Designing a Minibinder for the Toxin RelE

The target is RelE, an addiction module toxin from Burkholderiales.

Target sequence: MYFLTEIKVSDFSDAGAVAAQGRFKVVSPCADAKRRDSAKVFEAVKGLQGNDQRQALLGLKMLLKLAQLGKPFNQLVDKKTVHEAFDSFYCDVTKKNETVWRYRHGDIRILFYYAADKVVLLTHTLPKRTDKLSAKDINQAKQAVVDFLTASRTAAGLQWIE

Starting binder, 81 residues: QFVDFFNKSELAGFTKKQIRSLGSYTIKQFKEEFGDNPKAYRRVVKRFEKALEKILDGAPDEDEDEEEDLRYFRRRRRRRR

Computed backbone of the complex, before any changes:
């Protein structure tokens, strides 16, 4: 079972979310099948301190606003902000290369994957700024993509948490 | 073409600062695409800036309140029900 919840601007701001036709649906894996508050992205932000936490909230809000436009983010912002997080990797589930992207806001990096049907999967949390992503971060992002794709191949493999 | 994403409803909720940032990047893309044809470049930029001006008129001036968002997030994530 792979548990998901949609992340919305209203999760980070009292301002209402705006629905736009053709938008990306931004989603996060959930650790606890019973609670959307267990979304891995929320846990990652809660684990940050001070300015890092502030930058993560701003980055997630901006990413969600960009998702309203329904276009790949690299067409909307420069390469310093959005680019491939690491080299594409071969996925045994799909029999092709898959790409994880990185959105940068201040010292925070948000890793994401473009899935089918206008879904953007937040594959890994908000790692602190370092010169390069760690092998652990890379492997966690790859595993999140593989697990999502594996679950999406069966009718009940993805479970949406409200 | 970048001009196609000028839909005002899609930019709802963006501040003027955010819209100007998107606009500035888009104009840089036009320069790369049309830089060898000055007439086409000026025409595309003029059309884009006119559409952008109308969107900016309706957009909020103020940046988001970062500290209120942080308090909001913390309150909401602490609830058990």
């Amino acid at each position: 079972m792979y548990f998901l919840t949609e992340i919305k601007v209203s999760d980070f701001s009292d301002a209402g979310a705006v629905a736009a036709q053709g938008r990306f649906k931004v989603v996060s894996p959930c650790a606890d099948a019973k609670r959307r508050d267990s979304a891995k992205v929320f846990e990652a932000v809660k684990g940050l301190q001070g300015n890092d936490q502030r930058q993560a909230l701003l980055g997630l809000k901006m990413l969600l606003k960009l998702a309203q436009l329904g276009k790949p983010f690299n067409q909307l912002v420069d390469k310093k902000t959005v680019h491939e997080a690491f080299d594409s990797f071969y996925c045994d589930v799909t029999k092709k290369n898959e790409t994880v992207w990185r959105y940068r806001h201040g010292d925070i990096r948000i890793l994401f994957y473009y899935a089918a049907d206008k879904v953007v999967l937040l594959t890994h949390t908000l790692p602190k700024r370092t010169d390069k992503l760690s092998a652990k971060d890379i492997n966690q992002a790859k595993q999140a993509v593989v697990d999502f794709l594996t679950a999406s191949r069966t009718a009940a493999g993805l479970q949406w948490i409200e | 073409q970048f001009v196609d994403f000028f839909n005002k409803s899609e930019l709802a909720g963006f501040t003027k600062k955010q819209i100007r940032s998107l606009g500035s990047y888009t104009i840089k893309q036009f320069k790369e695409e049309f830089g060898d044809n000055p007439k086409a470049y000026r025409r595309v930029v003029k059309r884009f800036e006119k559409a952008l001006e109308k969107i900016l008129d309706g957009a909020p001036d103020e940046d988001e309140d970062e500290e209120e968002d942080l308090r909001y997030f913390r309150r909401r994530r602490r609830r058990r029900r």

Binder residues are spelled out here, and three-letter names always denote target residues. The site has two parts. The binder's third helix lies against a hydrophobic patch of Phe12, Phe42, Val45, Leu57 and Leu58, edged by charged side chains. Its first helix and the preceding loop cover Met62, Lys65, Gln68, Leu69 and Leu76. All structures and effects below are model predictions, untested by experiment.

1. The first variant changes glutamate 68 to aspartate, aspartate 69 to valine, tyrosine 72 to threonine and arginine 77 to tyrosine. Glutamate 68 has no steady contact, aspartate 69 bonds to Ser13 and Lys61, tyrosine 72 covers Asp11 through Asp14, and arginine 77 sits near Arg36. Introducing these substitutions increases predicted affinity, and the variant becomes the working design. Valine meets Leu58, threonine rests on Phe12, and tyrosine 77 hydrogen-bonds to Asp11 and Arg36 while lying against Phe42. Relief of charge repulsion may contribute, though no substitution is isolated.

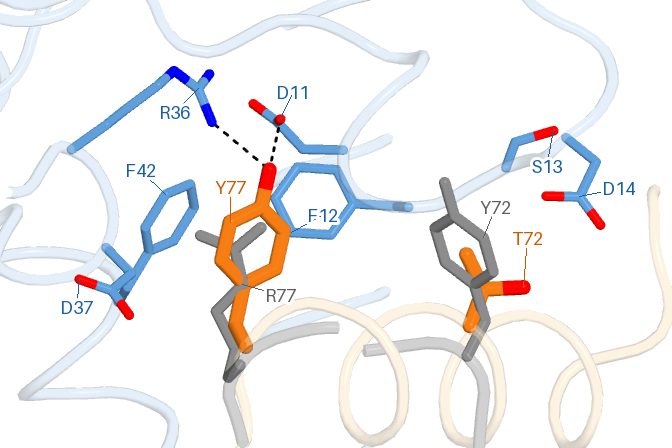
Arginine 77 to tyrosine and tyrosine 72 to threonine near Asp11, Phe12 and Arg36, with old side chains gray, new ones orange and target residues blue. The close-ups each come from a single predicted structure, whose polar contacts are dashed; the description keeps to bonds found in a majority of the models.

2. Next come alanine 12 to glycine, glutamate 66 to phenylalanine, phenylalanine 73 to leucine and tyrosine 77 to arginine. The old residues contact Gln68, Arg54, the hydrophobic patch and Arg36, respectively. Predicted binding gets much worse, and no reliable complex emerges. Reduced packing and restored repulsion are plausible causes.

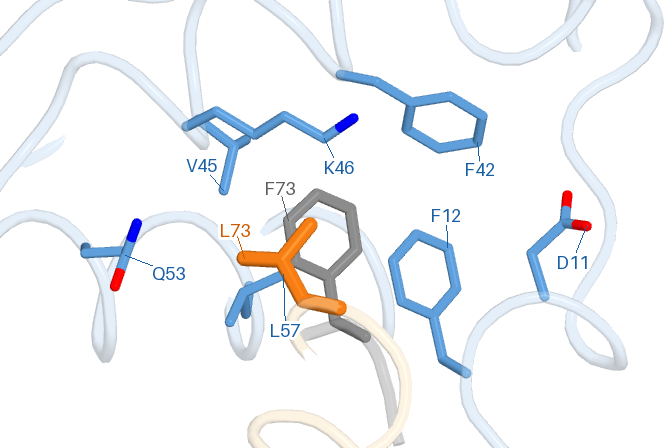
Phenylalanine 73 to leucine amid Phe12, Phe42, Val45 and Leu57.

3. Changing glutamate 66 to arginine and arginine 76 to lysine alters salt bridges to Arg54 and Asp14, respectively. The resulting binder is predicted to grip about as firmly as the working design, which stays. Arginine 66 only grazes Arg54, but lysine preserves the Asp14 bridge and a hydrogen bond to the Ser10 backbone. The Arg54 bridge from position 66 appears dispensable.

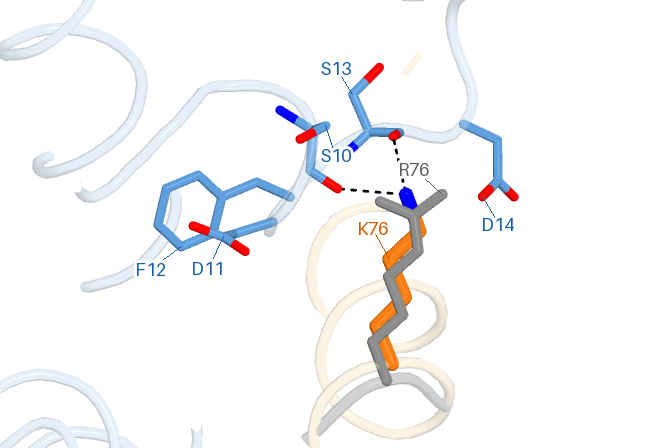
Arginine 76 to lysine beside Ser10, Ser13 and Asp14.

4. This variant takes valine 69 to tryptophan and arginine 79 to valine, at positions touching Leu58 and Lys46. The substitutions leave predicted affinity essentially unchanged and are not kept. Tryptophan reaches Val9, Phe12, Leu57, Lys61 and Leu64, and valine still meets Lys46. Phenylalanine 6 loses its contacts, which may offset the added packing.

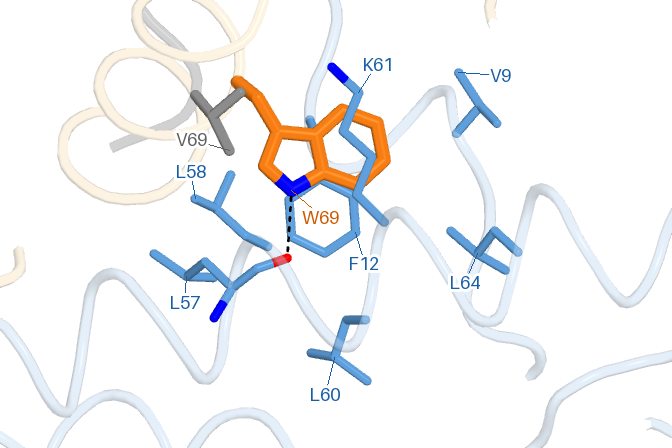
Valine 69 to tryptophan among Val9, Phe12, Leu57 and Lys61.

5. The substitutions are tyrosine 25 to methionine and glutamate 64 to tyrosine. Tyrosine 25 lies along Gln75 through Asp78 and hydrogen-bonds to the Asn74 and Val77 backbone, while glutamate 64 engages Ser13 and Lys61. Here modelled binding gets far worse, with no dependable placement. Methionine lacks both ring and hydroxyl, a likely cost, though either change could be responsible.

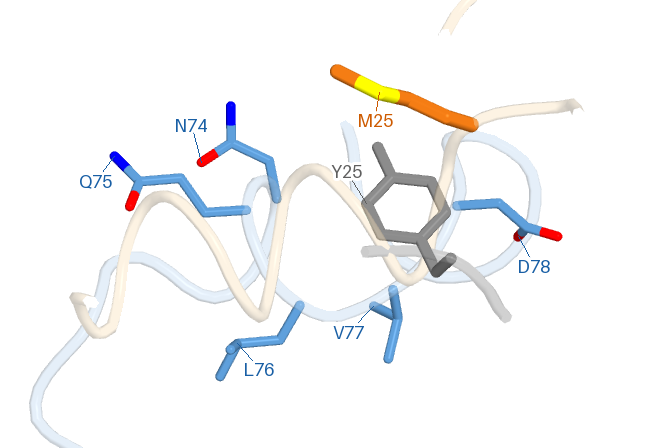
Tyrosine 25 to methionine beside Asn74 through Asp78, with the variant overlaid on the earlier design's pose.

6. Changing glutamate 64 to lysine and arginine 79 to leucine affects the link to Ser13 and Lys61 and a contact with Lys46. The variant's expected grip matches the working design's, and it is set aside. Neither new residue makes steady contact, but aspartate 65 takes over the Ser13 hydrogen bond. Glutamate 64 seems replaceable, which points to tyrosine 25 in the previous variant.

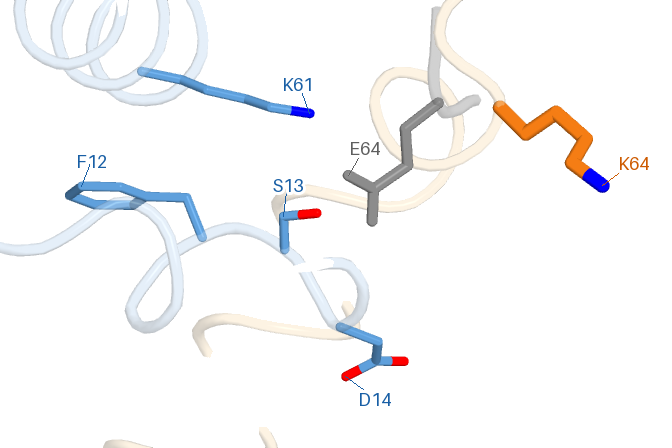
Glutamate 64 to lysine near Ser13 and Lys61.

7. Now the changes are valine 69 to leucine and arginine 78 to glutamine. Valine touches Leu58, and arginine only brushes Lys46. Introducing the pair raises predicted affinity, and this becomes the working design. Leucine adds Phe12, Ser13, Leu57 and Lys61 to the Leu58 contact, while glutamine hydrogen-bonds to Gln53 and the Lys46 backbone. Fuller hydrophobic packing and the new bonds could both help.

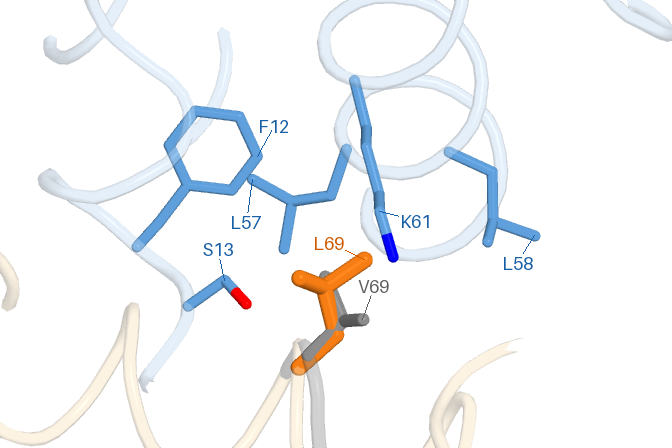
Valine 69 to leucine among Phe12, Leu57, Leu58 and Lys61.

8. This variant combines phenylalanine 5 to leucine, phenylalanine 6 to glutamate, leucine 11 to tyrosine and glutamate 67 to aspartate. Position 5 grazes Lys71, 6 covers Leu69 and Leu76, 11 touches Leu69, and 67 pairs with Arg54. Predicted binding stays about where it was, so nothing is adopted. Leucine 5 takes over from phenylalanine 6, apparently compensating, while tyrosine and aspartate keep their predecessors' partners.

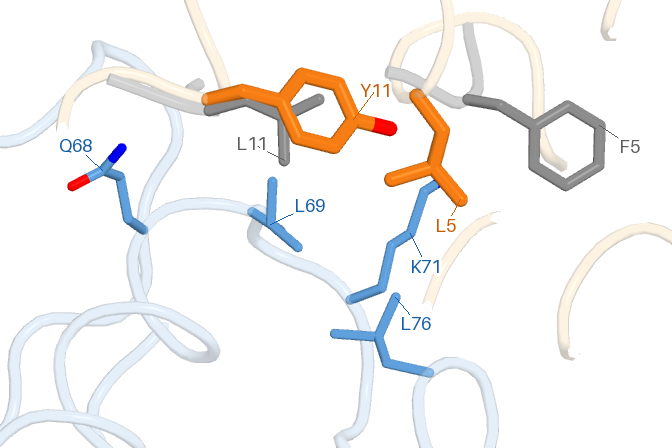
Leucine 11 to tyrosine and phenylalanine 5 to leucine near Leu69 and Leu76.

9. Changing glutamate 10 to threonine and leucine 69 to tyrosine involves a loop residue touching Gln68 and Leu69, and a helix residue against Leu57 and Leu58. This yields a binder predicted to grip less firmly than the working design. Threonine keeps its backbone bond to Gln68 but loses Leu69. Tyrosine retains Phe12, Ser13 and Lys61 but leaves both leucines, so poorer packing may explain the decline.

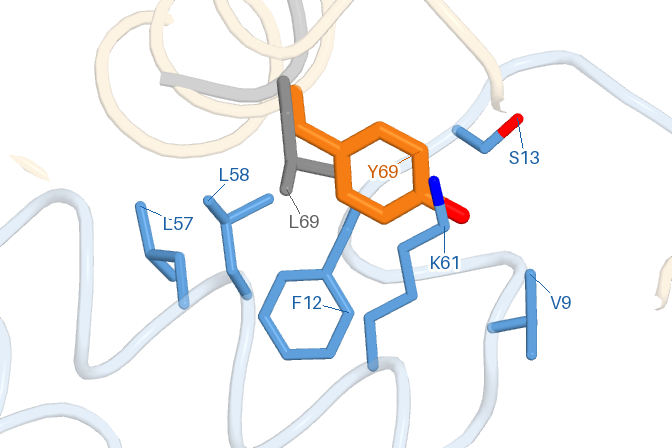
Leucine 69 to tyrosine near Phe12, Leu57, Leu58 and Lys61.

10. Next are glutamate 10 to valine, phenylalanine 14 to asparagine, tyrosine 25 to tryptophan and glutamate 67 to aspartate. The originals contact Gln68, Met62 and Lys65, the Asn74 to Asp78 stretch, and Arg54, respectively. The substitutions sharply decrease predicted affinity. Aspartate keeps its salt bridge, but valine and tryptophan make no steady contact, and asparagine only skims Lys65. This part of the interface apparently loosens at several points.

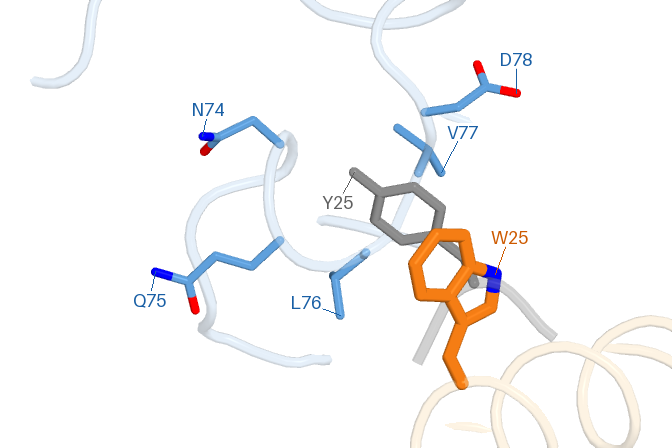
Tyrosine 25 to tryptophan beside Asn74 through Asp78.

11. The substitutions are arginine 76 to alanine and arginine 79 to leucine. Arginine 76 bonds to Asp14 and the Ser10 and Asp11 backbone, whereas arginine 79 scarcely reaches Lys46. With this pair, computed binding gets worse. Neither replacement holds a contact. Since leucine 79 is tolerated in variant 6, losing the basic side chain at 76 is the likelier cause.

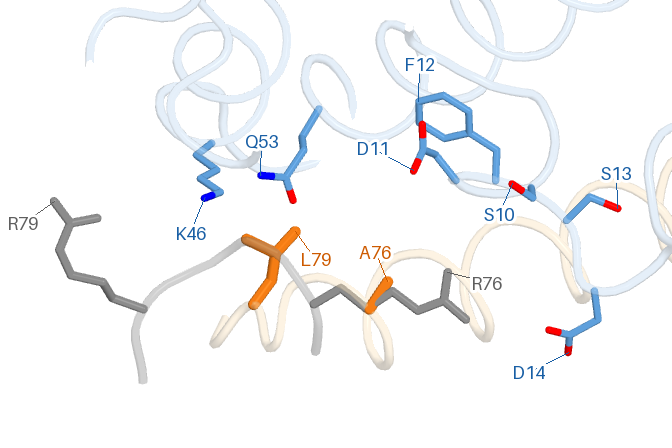
Arginine 76 to alanine and arginine 79 to leucine, with Ser10, Asp11, Asp14 and Lys46.

12. This variant changes alanine 12 to methionine, leucine 22 to isoleucine, leucine 70 to tryptophan and threonine 72 to tyrosine, at positions touching Val18, Leu76, Gln53 and Phe12. Its predicted grip is far weaker than the working design's. Methionine preserves its contacts, and both aromatics gain some. Isoleucine makes only glancing contact, and the hydrogen bonds of glutamate 64 and arginine 74 disappear. The contacts do not clearly explain so large a drop.

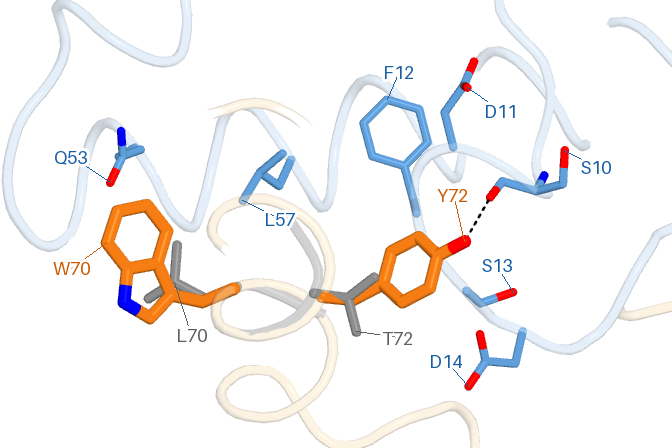
Threonine 72 to tyrosine and leucine 70 to tryptophan near Asp11, Phe12, Gln53 and Leu57.

13. Here the changes are glutamate 10 to tryptophan, leucine 69 to isoleucine, leucine 70 to serine and phenylalanine 73 to isoleucine. The first residue contacts Gln68 and Leu69, leucine 70 touches Gln53, and the others cover the hydrophobic patch. Introducing them lowers predicted affinity, and the binder shifts position. Tryptophan gains Lys65, but serine leaves Gln53, isoleucine 69 keeps only Leu57 and Leu58, and isoleucine 73 meets only Asp11 and Phe12. The patch is probably less well filled.

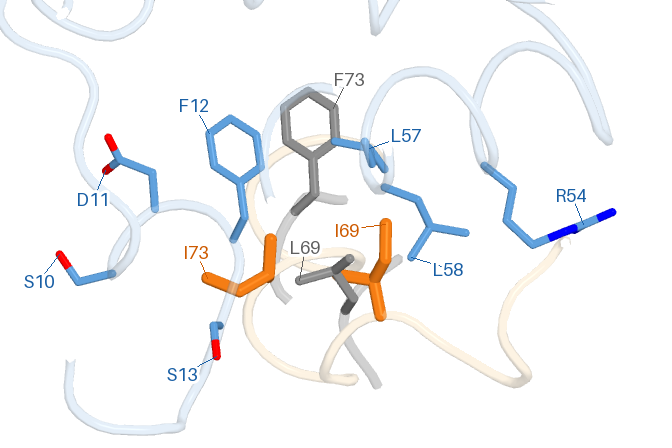
Phenylalanine 73 to isoleucine and leucine 69 to isoleucine near Phe12, Leu57 and Leu58.

14. The next pair is glycine 13 to tyrosine and tyrosine 25 to methionine. Glycine's backbone bonds to Lys65, and tyrosine lies along Asn74 to Asp78. Predicted binding gets far worse, and the binder finds no convincing position. The recurrence with methionine implicates position 25, although replacing a flexible glycine could also strain the loop.

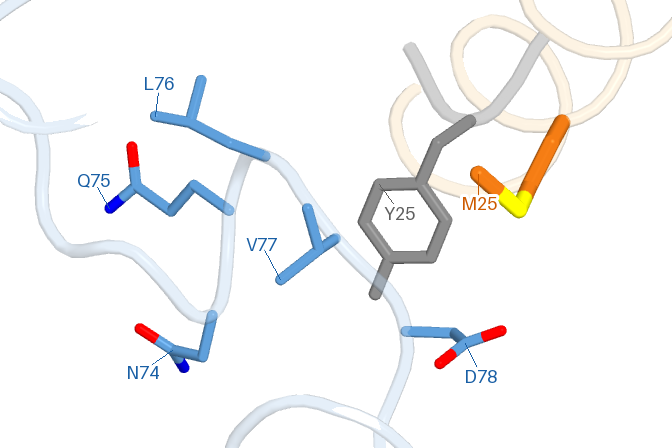
Tyrosine 25 to methionine near Gln75, Leu76 and Val77, with the variant superimposed on the earlier design's pose.

15. Changing aspartate 63 to methionine and phenylalanine 73 to tyrosine affects salt bridges to Lys61 and Lys65 and the packing against the patch. The resulting binder is expected to grip far less firmly. Methionine makes no steady contact, and glutamates 64 and 67 also lose their bridges. Tyrosine bonds to the Phe42 backbone but leaves Phe12 and Lys46. Lost charge pairing and a hydroxyl in nonpolar surroundings may both matter.

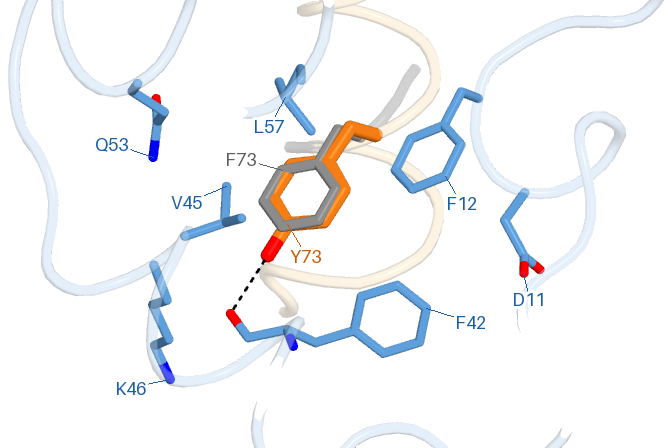
Phenylalanine 73 to tyrosine amid Phe12, Phe42, Val45 and Leu57.

16. This variant takes serine 9 to threonine and glutamine 78 to methionine. Serine grazes Val18, and glutamine bonds to Lys46 and Gln53. The substitutions leave predicted affinity much the same and are not kept. Threonine touches Ala20, and methionine rests on Lys46 without hydrogen bonds. Those bonds seem optional, hinting that leucine 69 matters more in variant 7.

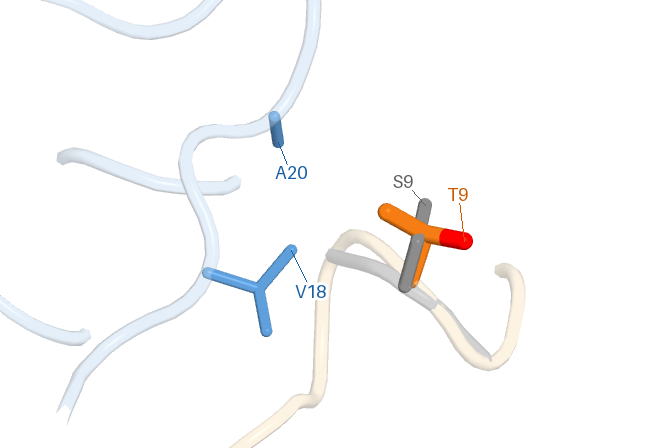
Serine 9 to threonine beside Val18 and Ala20.

17. The substitutions are leucine 22 to tyrosine and phenylalanine 73 to tryptophan, at positions facing Leu76 and the patch. Here modelled binding gets worse. Tryptophan retains all of phenylalanine's partners, but tyrosine trades Leu76 for Leu69, and phenylalanine 6 loses both. Either larger ring could be disturbing the fit.

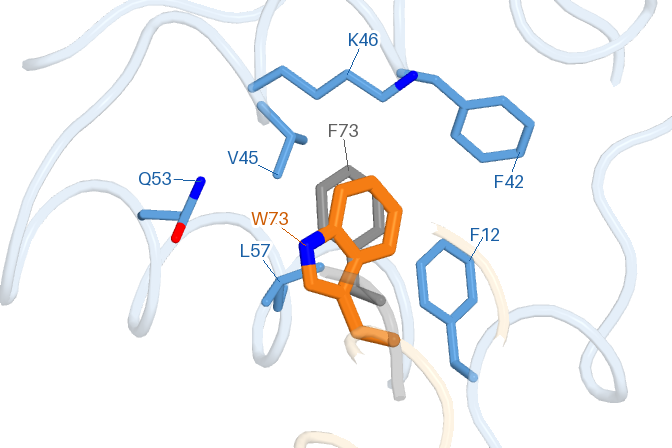
Phenylalanine 73 to tryptophan amid Phe12, Phe42, Val45 and Leu57.

18. Changing glutamine 29 to arginine and phenylalanine 73 to methionine alters a faint contact with Gln75 and the packing against the patch. The variant is predicted to grip much less firmly than the working design. Arginine gains a bond to the Gln75 backbone, but methionine loses Phe12 and Lys46. A flexible chain probably replaces the flat ring poorly.

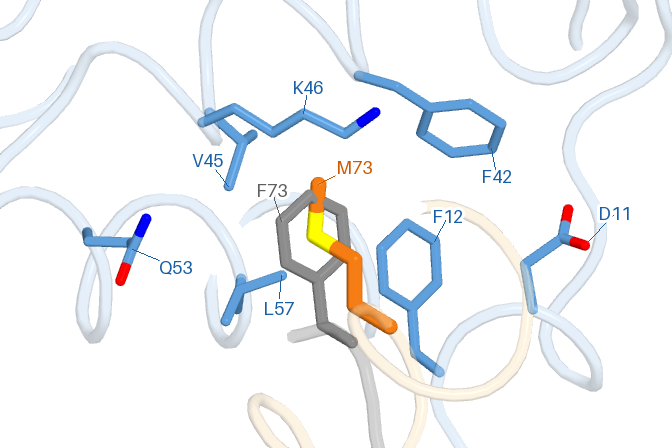
Phenylalanine 73 to methionine near Phe12, Phe42, Val45 and Lys46.

The best design overall is variant 7, which has a confidently modelled interface and is predicted to bind far better than the start. It carries aspartate 68, leucine 69, threonine 72, tyrosine 77 and glutamine 78.

Final sequence: QFVDFFNKSELAGFTKKQIRSLGSYTIKQFKEEFGDNPKAYRRVVKRFEKALEKILDGAPDEDEDEEDLLRTFRRRYQRRR

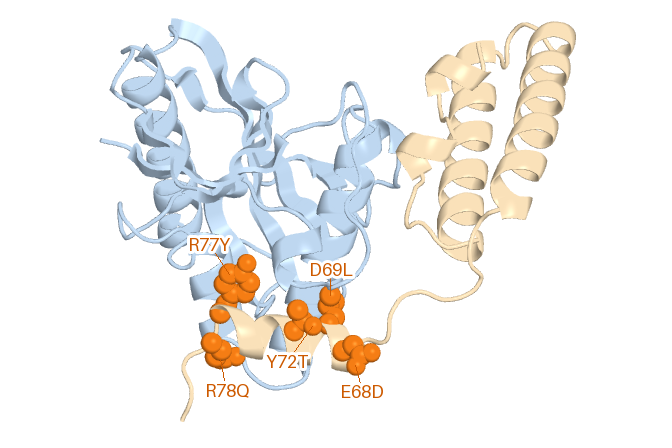
The final complex, with the target pale blue, the binder pale orange and side chains that differ from the start as orange spheres.

The predictions favor phenylalanine 73 against Phe12, Phe42, Val45 and Leu57, and tyrosine 25, whose ring and hydroxyl suit Asn74 through Asp78. Every variant replacing either fares worse, although always alongside other substitutions. They also favor leucine at 69 to span Phe12, Leu57 and Leu58, arginine or lysine at 76 to meet Asp14, and tyrosine at 77, where arginine faces a like charge on Arg36. Acidic residues suit the edge formed by Arg54, Lys61 and Lys65, though positions 64 and 66 tolerate even charge reversal, and 78 and 79 are also permissive. The models argue against uncovering the target's hydrophobic surfaces and against adding bulk for its own sake, since extra contacts do not reliably improve predicted binding.